# A nanobody against a DUF4362 domain-containing protein

The target is a DUF4362 domain-containing protein from *Paenibacillus antarcticus*.

Target sequence: MNDSLHSDLSPKDAATKGYIVAGPSGVANVSKLEKFYEDYLNKTRNSITLARYTDEGDPTYVDLELNGEELLYTYDNSWDEFGGQNKGVRKTSCTQMGIRTGPRADSNGTEYFLTSCRDNIGYSDLDKKEYFLLFIDDNKNK

Starting nanobody, numbered sequentially along the chain: DVQLQESGGGLVQAGGSLRLSCAASGSLLSYNRVGWWRQAPGKEREFVARIDKHGETGLADSVKGRFTISIDSAENTLALQMNRLKPEDTAVYYCFAKRRRYYWGQGTQVTVSS

The two are predicted to dock like this:
Amino acid sequence: MNDSLHSDLSPKDAATKGYIVAGPSGVANVSKLEKFYEDYLNKTRNSITLARYTDEGDPTYVDLELNGEELLYTYDNSWDEFGGQNKGVRKTSCTQMGIRTGPRADSNGTEYFLTSCRDNIGYSDLDKKEYFLLFIDDNKNK
Amino acid sequence: DVQLQESGGGLVQAGGSLRLSCAASGSLLSYNRVGWWRQAPGKEREFVARIDKHGETGLADSVKGRFTISIDSAENTLALQMNRLKPEDTAVYYCFAKRRRYYWGQGTQVTVSS
Repeated sequence: MNDSLHSDLSPKDAATKGYIVAGPSGVANVSKLEKFYEDYLNKTRNSITLARYTDEGDPTYVDLELNGEELLYTYDNSWDEFGGQNKGVRKTSCTQMGIRTGPRADSNGTEYFLTSCRDNIGYSDLDKKEYFLLFIDDNKNK
Repeated sequence: DVQLQESGGGLVQAGGSLRLSCAASGSLLSYNRVGWWRQAPGKEREFVARIDKHGETGLADSVKGRFTISIDSAENTLALQMNRLKPEDTAVYYCFAKRRRYYWGQGTQVTVSS
């Protein structure tokens, strides 16, 4: 009964729909995450969707909503056929969004992440209790 | 309901080429994406290549530059052209098609001798 909140969209269709896209074929609409961070700092309401793609083209979705008090984080890996036993929609709320600037292996850029979250629904970094959102390369602004 | 049938497998010397085909019941362009996975003896199944309904392709790093995936809409067949084959390419190759779920063929054996 638990259905995905989003369709099984191709990267091109997700980008046309306005989603932020990241995957093996590249990125799209990443300026929306930069704007979302600015809105977070200014306590302005906003909503975005990130679509992340596996090599075989299965999307994983992250919905973020700024409601004026918290960041509502919804993780949806319902379409990731090869993601194992814990497929589905999971939600938590967080109070902080952060960035880290600097070098990565072959580029400089900005990493965006969430922290100070109510629940562990699969931390990207267990020690720091963070959910990774995206790394945006300074030299390849898309 | 959805039927997929691979063909074109066989034995080939290293450096050679093979072309795999996959026939489907119903139009291949009606699926979100179609493609190939493979499984070598004693290994887990691995992704090889996909092509989506917009014609965008993706290939595993291990086959980039050697394999090409394509759809012939007139013949309604999915093809995998495999060039410069290596013994490491030896595997059973499975065609897949994705709509609401993944559908799989029964597989075709490719053996690359040194």

All structures and outcomes here are computed predictions, not measurements.

## Around target Glu56 and Asp8

In step 1, Arg50→Ile moves predicted binding neither up nor down. Arg50, in the binder's CDR2, hydrogen-bonds to the backbone of target Asp55 and rests against target Glu56 and Gly57. Isoleucine keeps only the Glu56 contact, so the charge and hydrogen bond appear dispensable. The starting design stays.

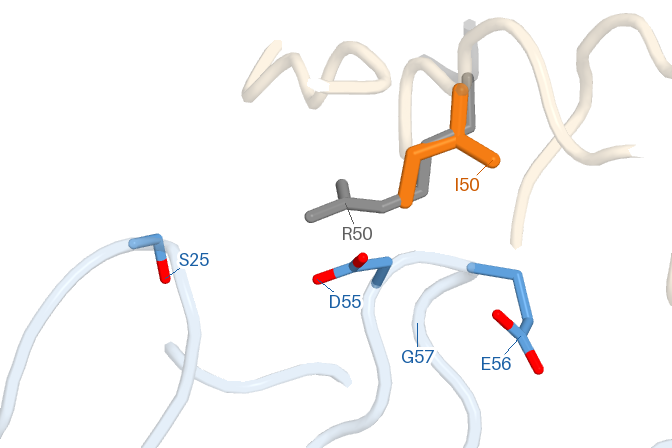
Arg50→Ile beside target Asp55, Glu56 and Gly57, with the old side chain gray, the new one orange and target residues blue. The close-ups each come from a single predicted structure, whose polar contacts are dashed; the text follows the consensus of the predictions, so the two can differ.

For step 2, Asn32→Ser + Tyr102→Glu, the predicted change in binding is a large decrease. Binder Asn32, in CDR1, hydrogen-bonds to target Asp8. Binder Tyr102, in CDR3, hydrogen-bonds to target Asp58 and lies against it, Glu81 and Phe82. The variant has no reliable docked position. Glutamate may be repelled by this acidic patch, but either mutation could be responsible.

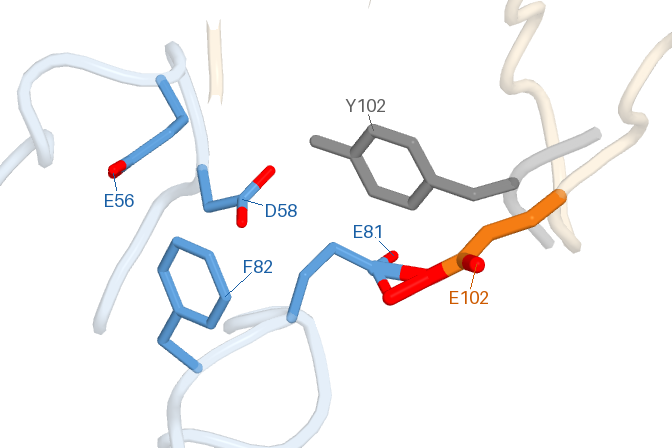
Tyr102→Glu beside target Asp58, Glu81 and Phe82.

The step 3 variant, Tyr31→Phe, is predicted to associate about as readily as the best design so far. Neither ring makes lasting target contact from this CDR1 position, which fits the small effect of removing a hydroxyl. The mutation is not kept.

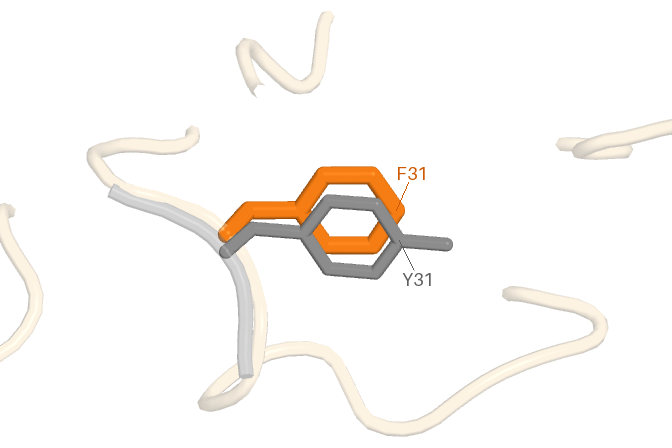
Tyr31→Phe, with no target residue close enough to draw.

Step 4, Arg50→His, sends modelled binding sharply downward, and the complex no longer takes a dependable shape. Losing arginine's charge or its bond to target Asp55 is an unlikely explanation, since isoleucine loses both. The rigid, polar ring may fit poorly against target Glu56.

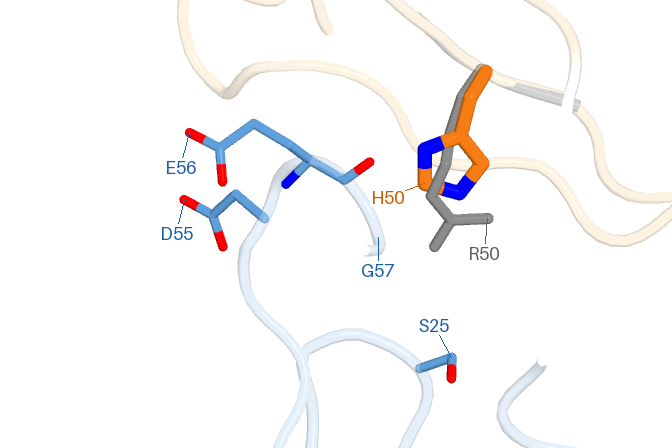
Arg50→His beside target Asp55, Glu56 and Gly57.

## The CDR2 and CDR3 contacts

Step 5, His54→Asp + Tyr102→Lys, brings a large predicted decrease in binding. Binder His54, in CDR2, rests on the target's helical Lys12 and Asp13 and hydrogen-bonds to the latter. Aspartate could repel Asp13, while lysine suits the acids near binder position 102 but lacks a ring to cover target Phe82. No convincing complex emerges, and the two effects cannot be separated.

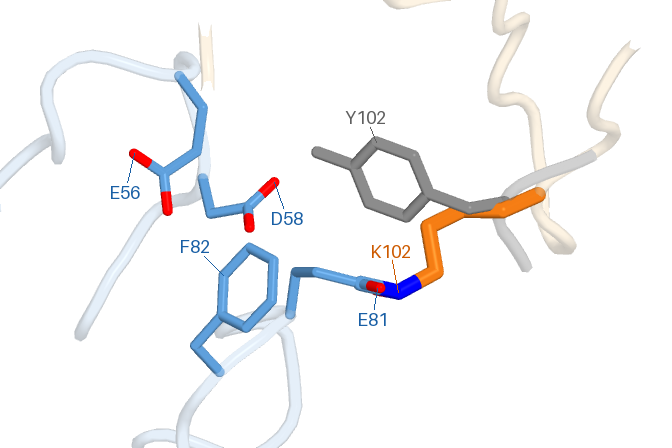
Tyr102→Lys beside target Asp58, Glu81 and Phe82.

With Arg50→Ile + Glu56→Tyr in step 6, the nanobody is predicted to associate more readily than the best design so far. Ile50 again touches target Glu56. The binder's own Glu56, in CDR2, has no steady partner, whereas tyrosine there reaches target Ser25. Since Arg50→Ile alone is neutral, the gain probably comes from position 56, through the new contact or the removal of an acid near an acidic surface. Both mutations are carried forward.

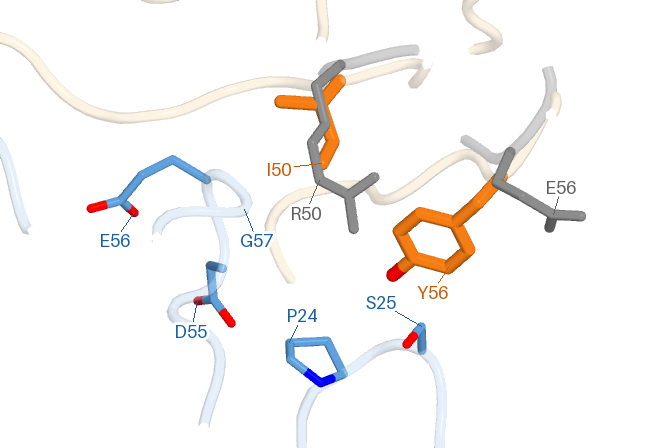
Arg50→Ile + Glu56→Tyr beside target Pro24, Ser25, Asp55 and Glu56.

After Asp52→Trp in step 7, computed binding falls steeply. Binder Asp52, in CDR2, only grazes target Ser10 and Pro11, yet the variant cannot be placed with confidence. The bulky indole may crowd the target or disturb the loop bearing binder Lys53 and His54. A light contact need not mean spare room.

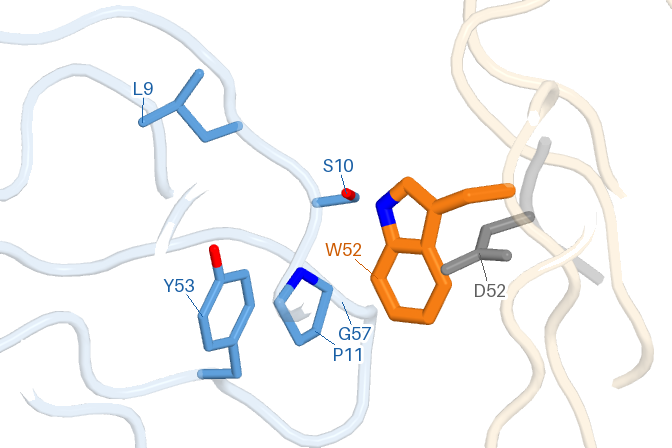
Asp52→Trp near target Leu9, Ser10 and Pro11.

The predicted effect of step 8, Lys98→Tyr + Arg100→Thr, is a large loss of binding. In CDR3, Lys98 forms a salt bridge with target Asp8, while Arg100 merely brushes target Trp79. The variant's placement is uncertain. Losing the salt bridge is a plausible cause, although the pair removes two positive charges at once.

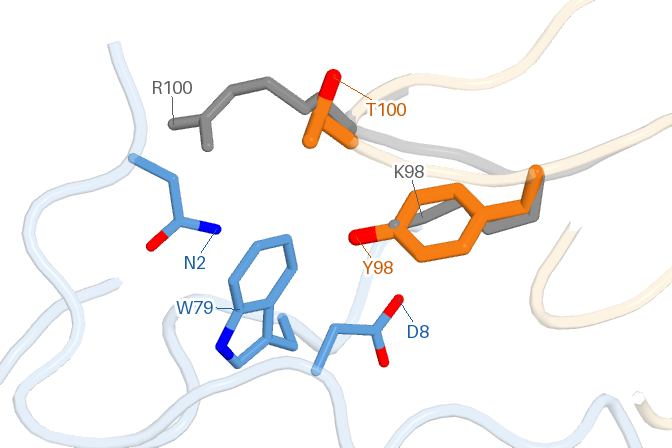
Lys98→Tyr + Arg100→Thr laid onto the earlier design's pose, near target Asp8 and Trp79.

## Target Asp8, Asp58 and Ser25

The step 9 variant, Arg33→Gly + Tyr56→Gly, is expected to associate far less readily than the best design so far. Binder Arg33, in CDR1, forms salt bridges with target Asp8 and Asp58, hydrogen-bonds to the backbone of target Glu56 and Gly57, and lies against Gly57. The glycines remove both this network and the ring on target Ser25, and may loosen the loops. No trustworthy pose remains.

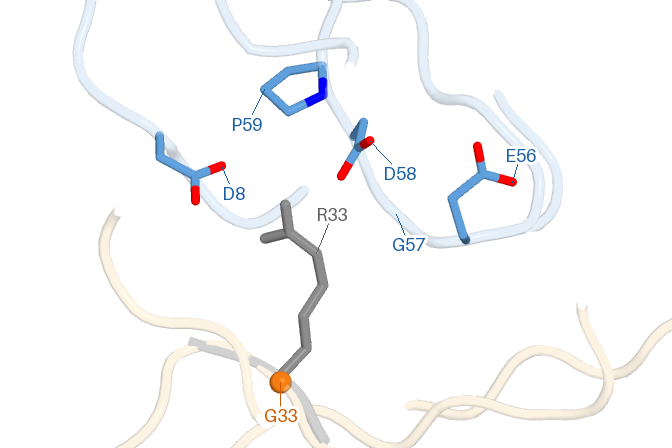
Arg33→Gly laid onto the earlier design's pose, near target Asp8, Glu56, Gly57 and Asp58.

In step 10, Lys98→Pro + Tyr102→Leu drives modelled binding far down, with no well-defined complex. Proline cannot pair with target Asp8 and may distort CDR3. Leucine is hydrophobic but lacks the hydroxyl to bond with target Asp58. How much each contributes is unknown.

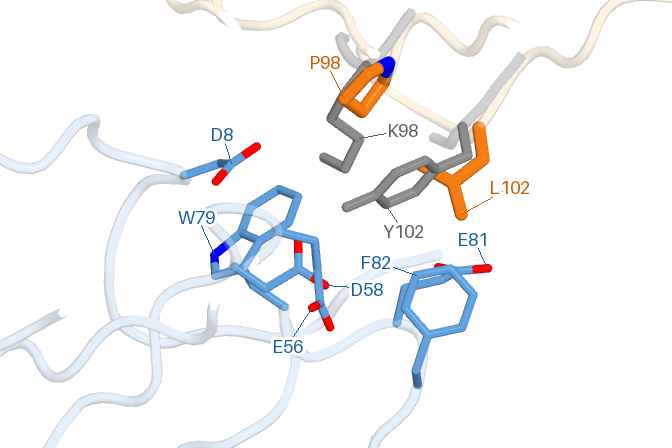
Lys98→Pro + Tyr102→Leu laid onto the earlier design's pose, near target Asp8, Asp58 and Phe82.

Step 11, Ile50→Val + Tyr56→Lys, yields a large decrease in predicted binding. Val50 only skims target Asp55 and Glu56, and Lys56 hardly reaches target Ser25. The binder's framework Trp37 also loses contact with target Glu56. Together, the shorter aliphatic side chain and the missing ring seem to leave this region too loosely packed.

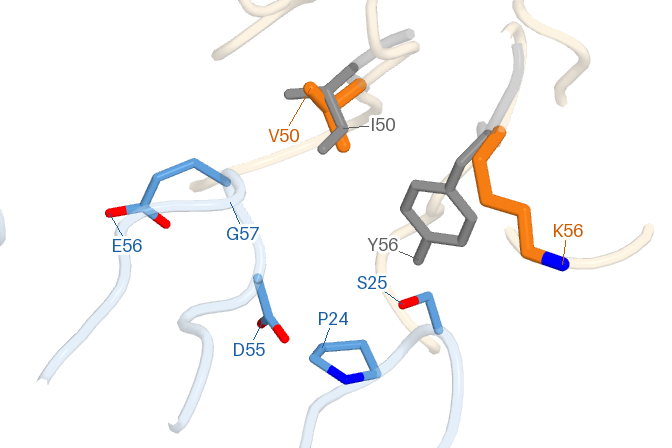
Ile50→Val + Tyr56→Lys beside target Ser25, Asp55 and Glu56.

With Asn32→Ser alone in step 12, the nanobody is predicted to associate much less readily. In the best design so far, Asn32 hydrogen-bonds to both the side chain and backbone of target Asp8. Serine makes only marginal contact, apparently too short to replace the amide. This mutation might therefore explain step 2 even without its partner.

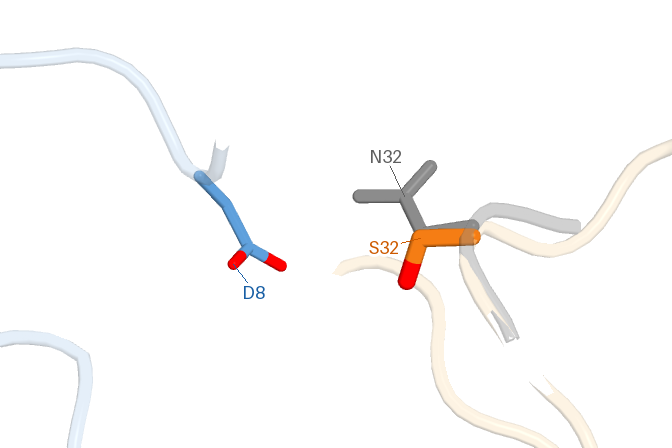
Asn32→Ser beside target Asp8.

Computed binding drops steeply after Arg33→Leu in step 13, and the docking becomes unreliable. Leucine retains some bulk but can neither pair with target Asp8 and Asp58 nor donate side-chain hydrogen bonds to the target backbone. This single mutation suggests that the site depends on arginine's charged, polar tip.

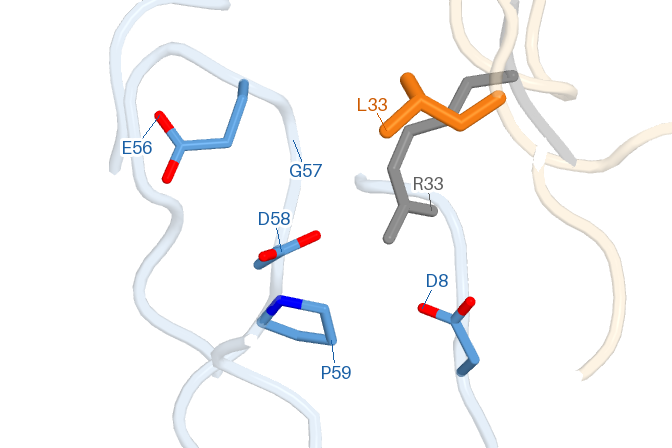
Arg33→Leu laid onto the earlier design's pose, near target Asp8, Glu56, Gly57 and Asp58.

## Target Asp13 and the surrounding binder loops

For step 14, Lys53→His, the predicted change in binding is a large decrease. Binder Lys53 forms a salt bridge with target Asp13, and histidine makes a hydrogen bond instead. Because histidine is mostly uncharged at neutral pH, the result suggests that a full positive charge matters here.

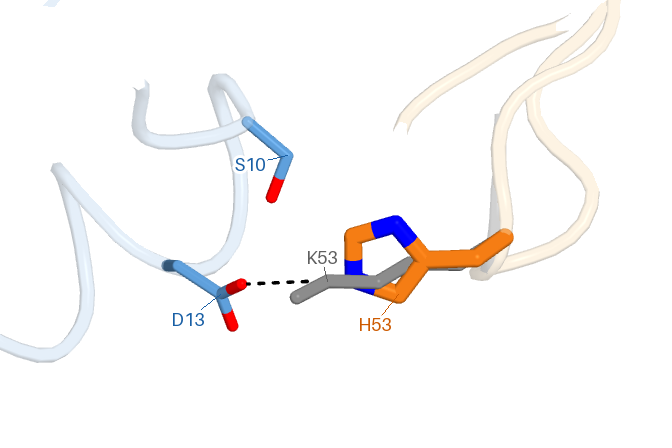
Lys53→His beside target Ser10 and Asp13.

The step 15 variant, Leu29→Ser, is predicted to associate more readily than the best design so far and takes its place. Neither side chain at this CDR1 position touches the target consistently, so the contacts do not explain the gain. An indirect effect on loop shape is possible.

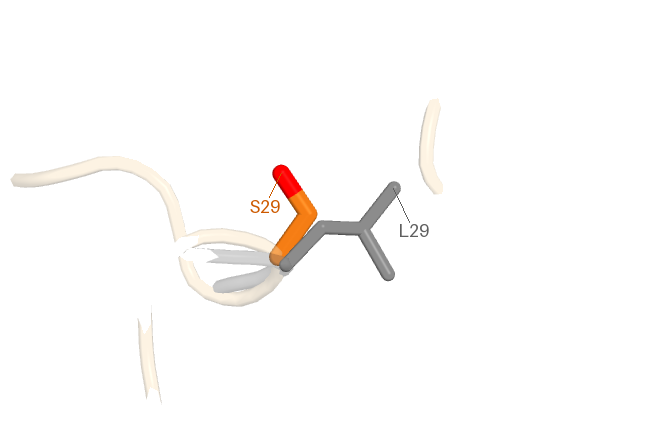
Leu29→Ser, with no target residue close enough to draw.

Step 16, Asn32→Glu + Lys53→Ser, lowers modelled binding greatly and leaves no credible pose. Glutamate puts a negative charge where asparagine bonds to target Asp8, and serine gives up the salt bridge to target Asp13. Both positions are sensitive to single mutations, so either could account for the loss.

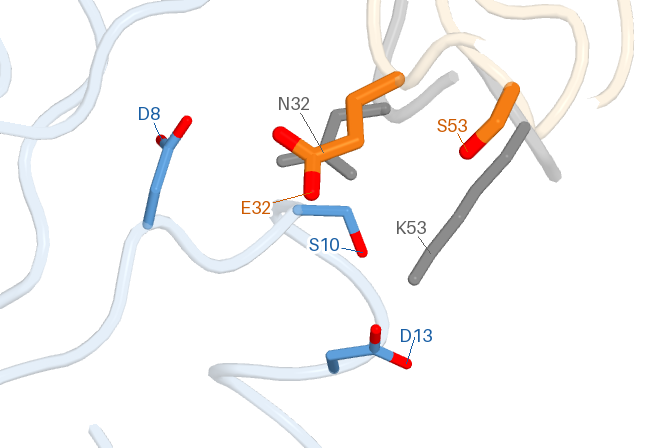
Asn32→Glu + Lys53→Ser beside target Asp8, Ser10 and Asp13.

The computed effect of step 17, Lys53→Glu, is a large decrease in binding. The salt bridge to target Asp13 gives way to two nearby negative charges, and binder Asn32 loses a hydrogen bond to target Asp8. Binder Lys98 gains a salt bridge to target Asp58 and a hydrogen bond to the backbone of target Trp79, but these apparently do not compensate.

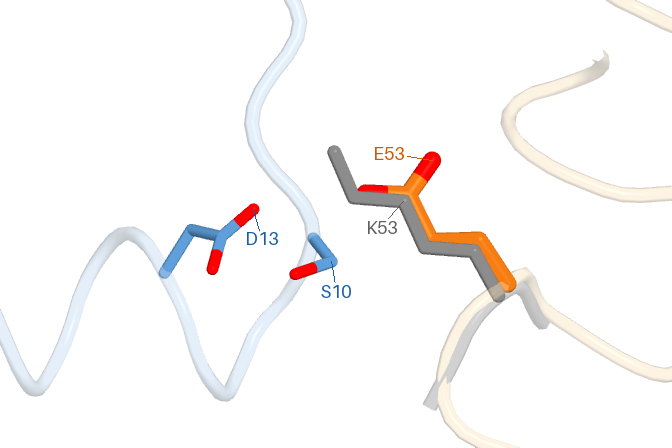
Lys53→Glu beside target Ser10 and Asp13.

In step 18, the Tyr56→Gln + Tyr102→Asp variant is expected to associate far less readily than the best design so far. It loses the rings that meet target Ser25 and Phe82, and aspartate may be repelled by target Asp58 and Glu81. With no secure pose and two mutations, the cause remains unresolved.

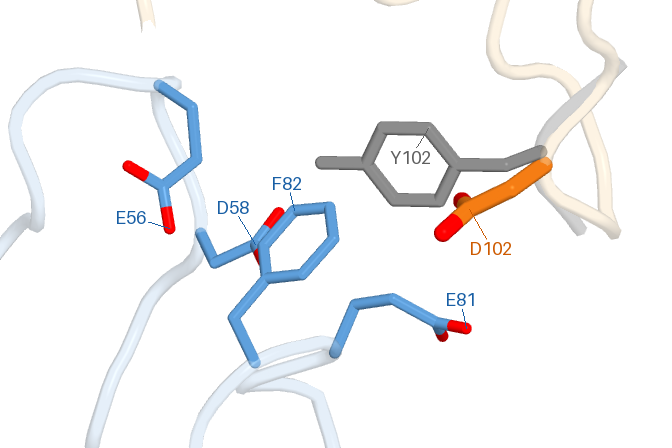
Tyr102→Asp laid onto the earlier design's pose, near target Asp58, Glu81 and Phe82.

## The interface as a whole

The best design overall carries Leu29→Ser + Arg50→Ile + Glu56→Tyr. It is predicted to bind far better than the starting nanobody, with moderate confidence in the modelled interface.

Final sequence: DVQLQESGGGLVQAGGSLRLSCAASGSLSSYNRVGWWRQAPGKEREFVAIIDKHGYTGLADSVKGRFTISIDSAENTLALQMNRLKPEDTAVYYCFAKRRRYYWGQGTQVTVSS

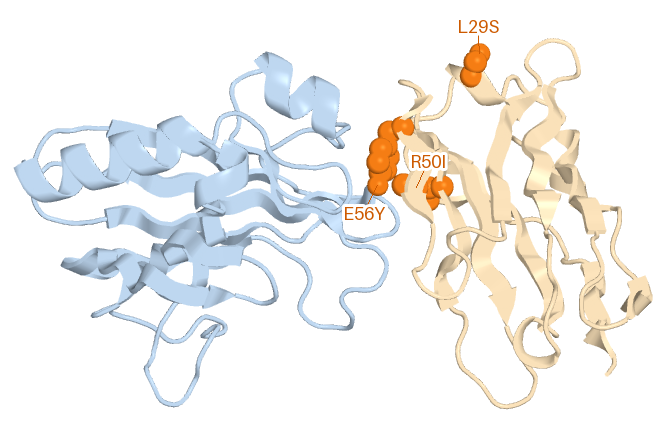
The final complex, with the target pale blue, the binder pale orange and side chains that differ from the start as orange spheres.

The predictions favor a binder that meets this target's acidic residues with well-placed positive charges and hydrogen-bond donors. Single mutations give the clearest support to binder Arg33 between target Asp8 and Asp58, Asn32 at target Asp8, and Lys53 at target Asp13. Binder Lys98 at target Asp8, His54 at target Ser10, Lys12 and Asp13, and Tyr102 at target Asp58, Glu81 and Phe82 also look worth keeping, although they are only ever mutated in pairs.

Around these polar contacts, the predictions favor close packing, with binder Ile50 against target Glu56 and an aromatic Tyr56 against target Ser25. The framework residues Trp37, Phe47 and Trp104 together cover target Asp55, Glu56 and Phe82, but are untested. Away from the contacts, serine is preferred to leucine at binder position 29.

The changes to avoid, by these predictions, are acids facing the target's aspartates, loss of positive charge at binder position 33 or 53, a shorter side chain at 32, histidine at 50 and tryptophan at 52.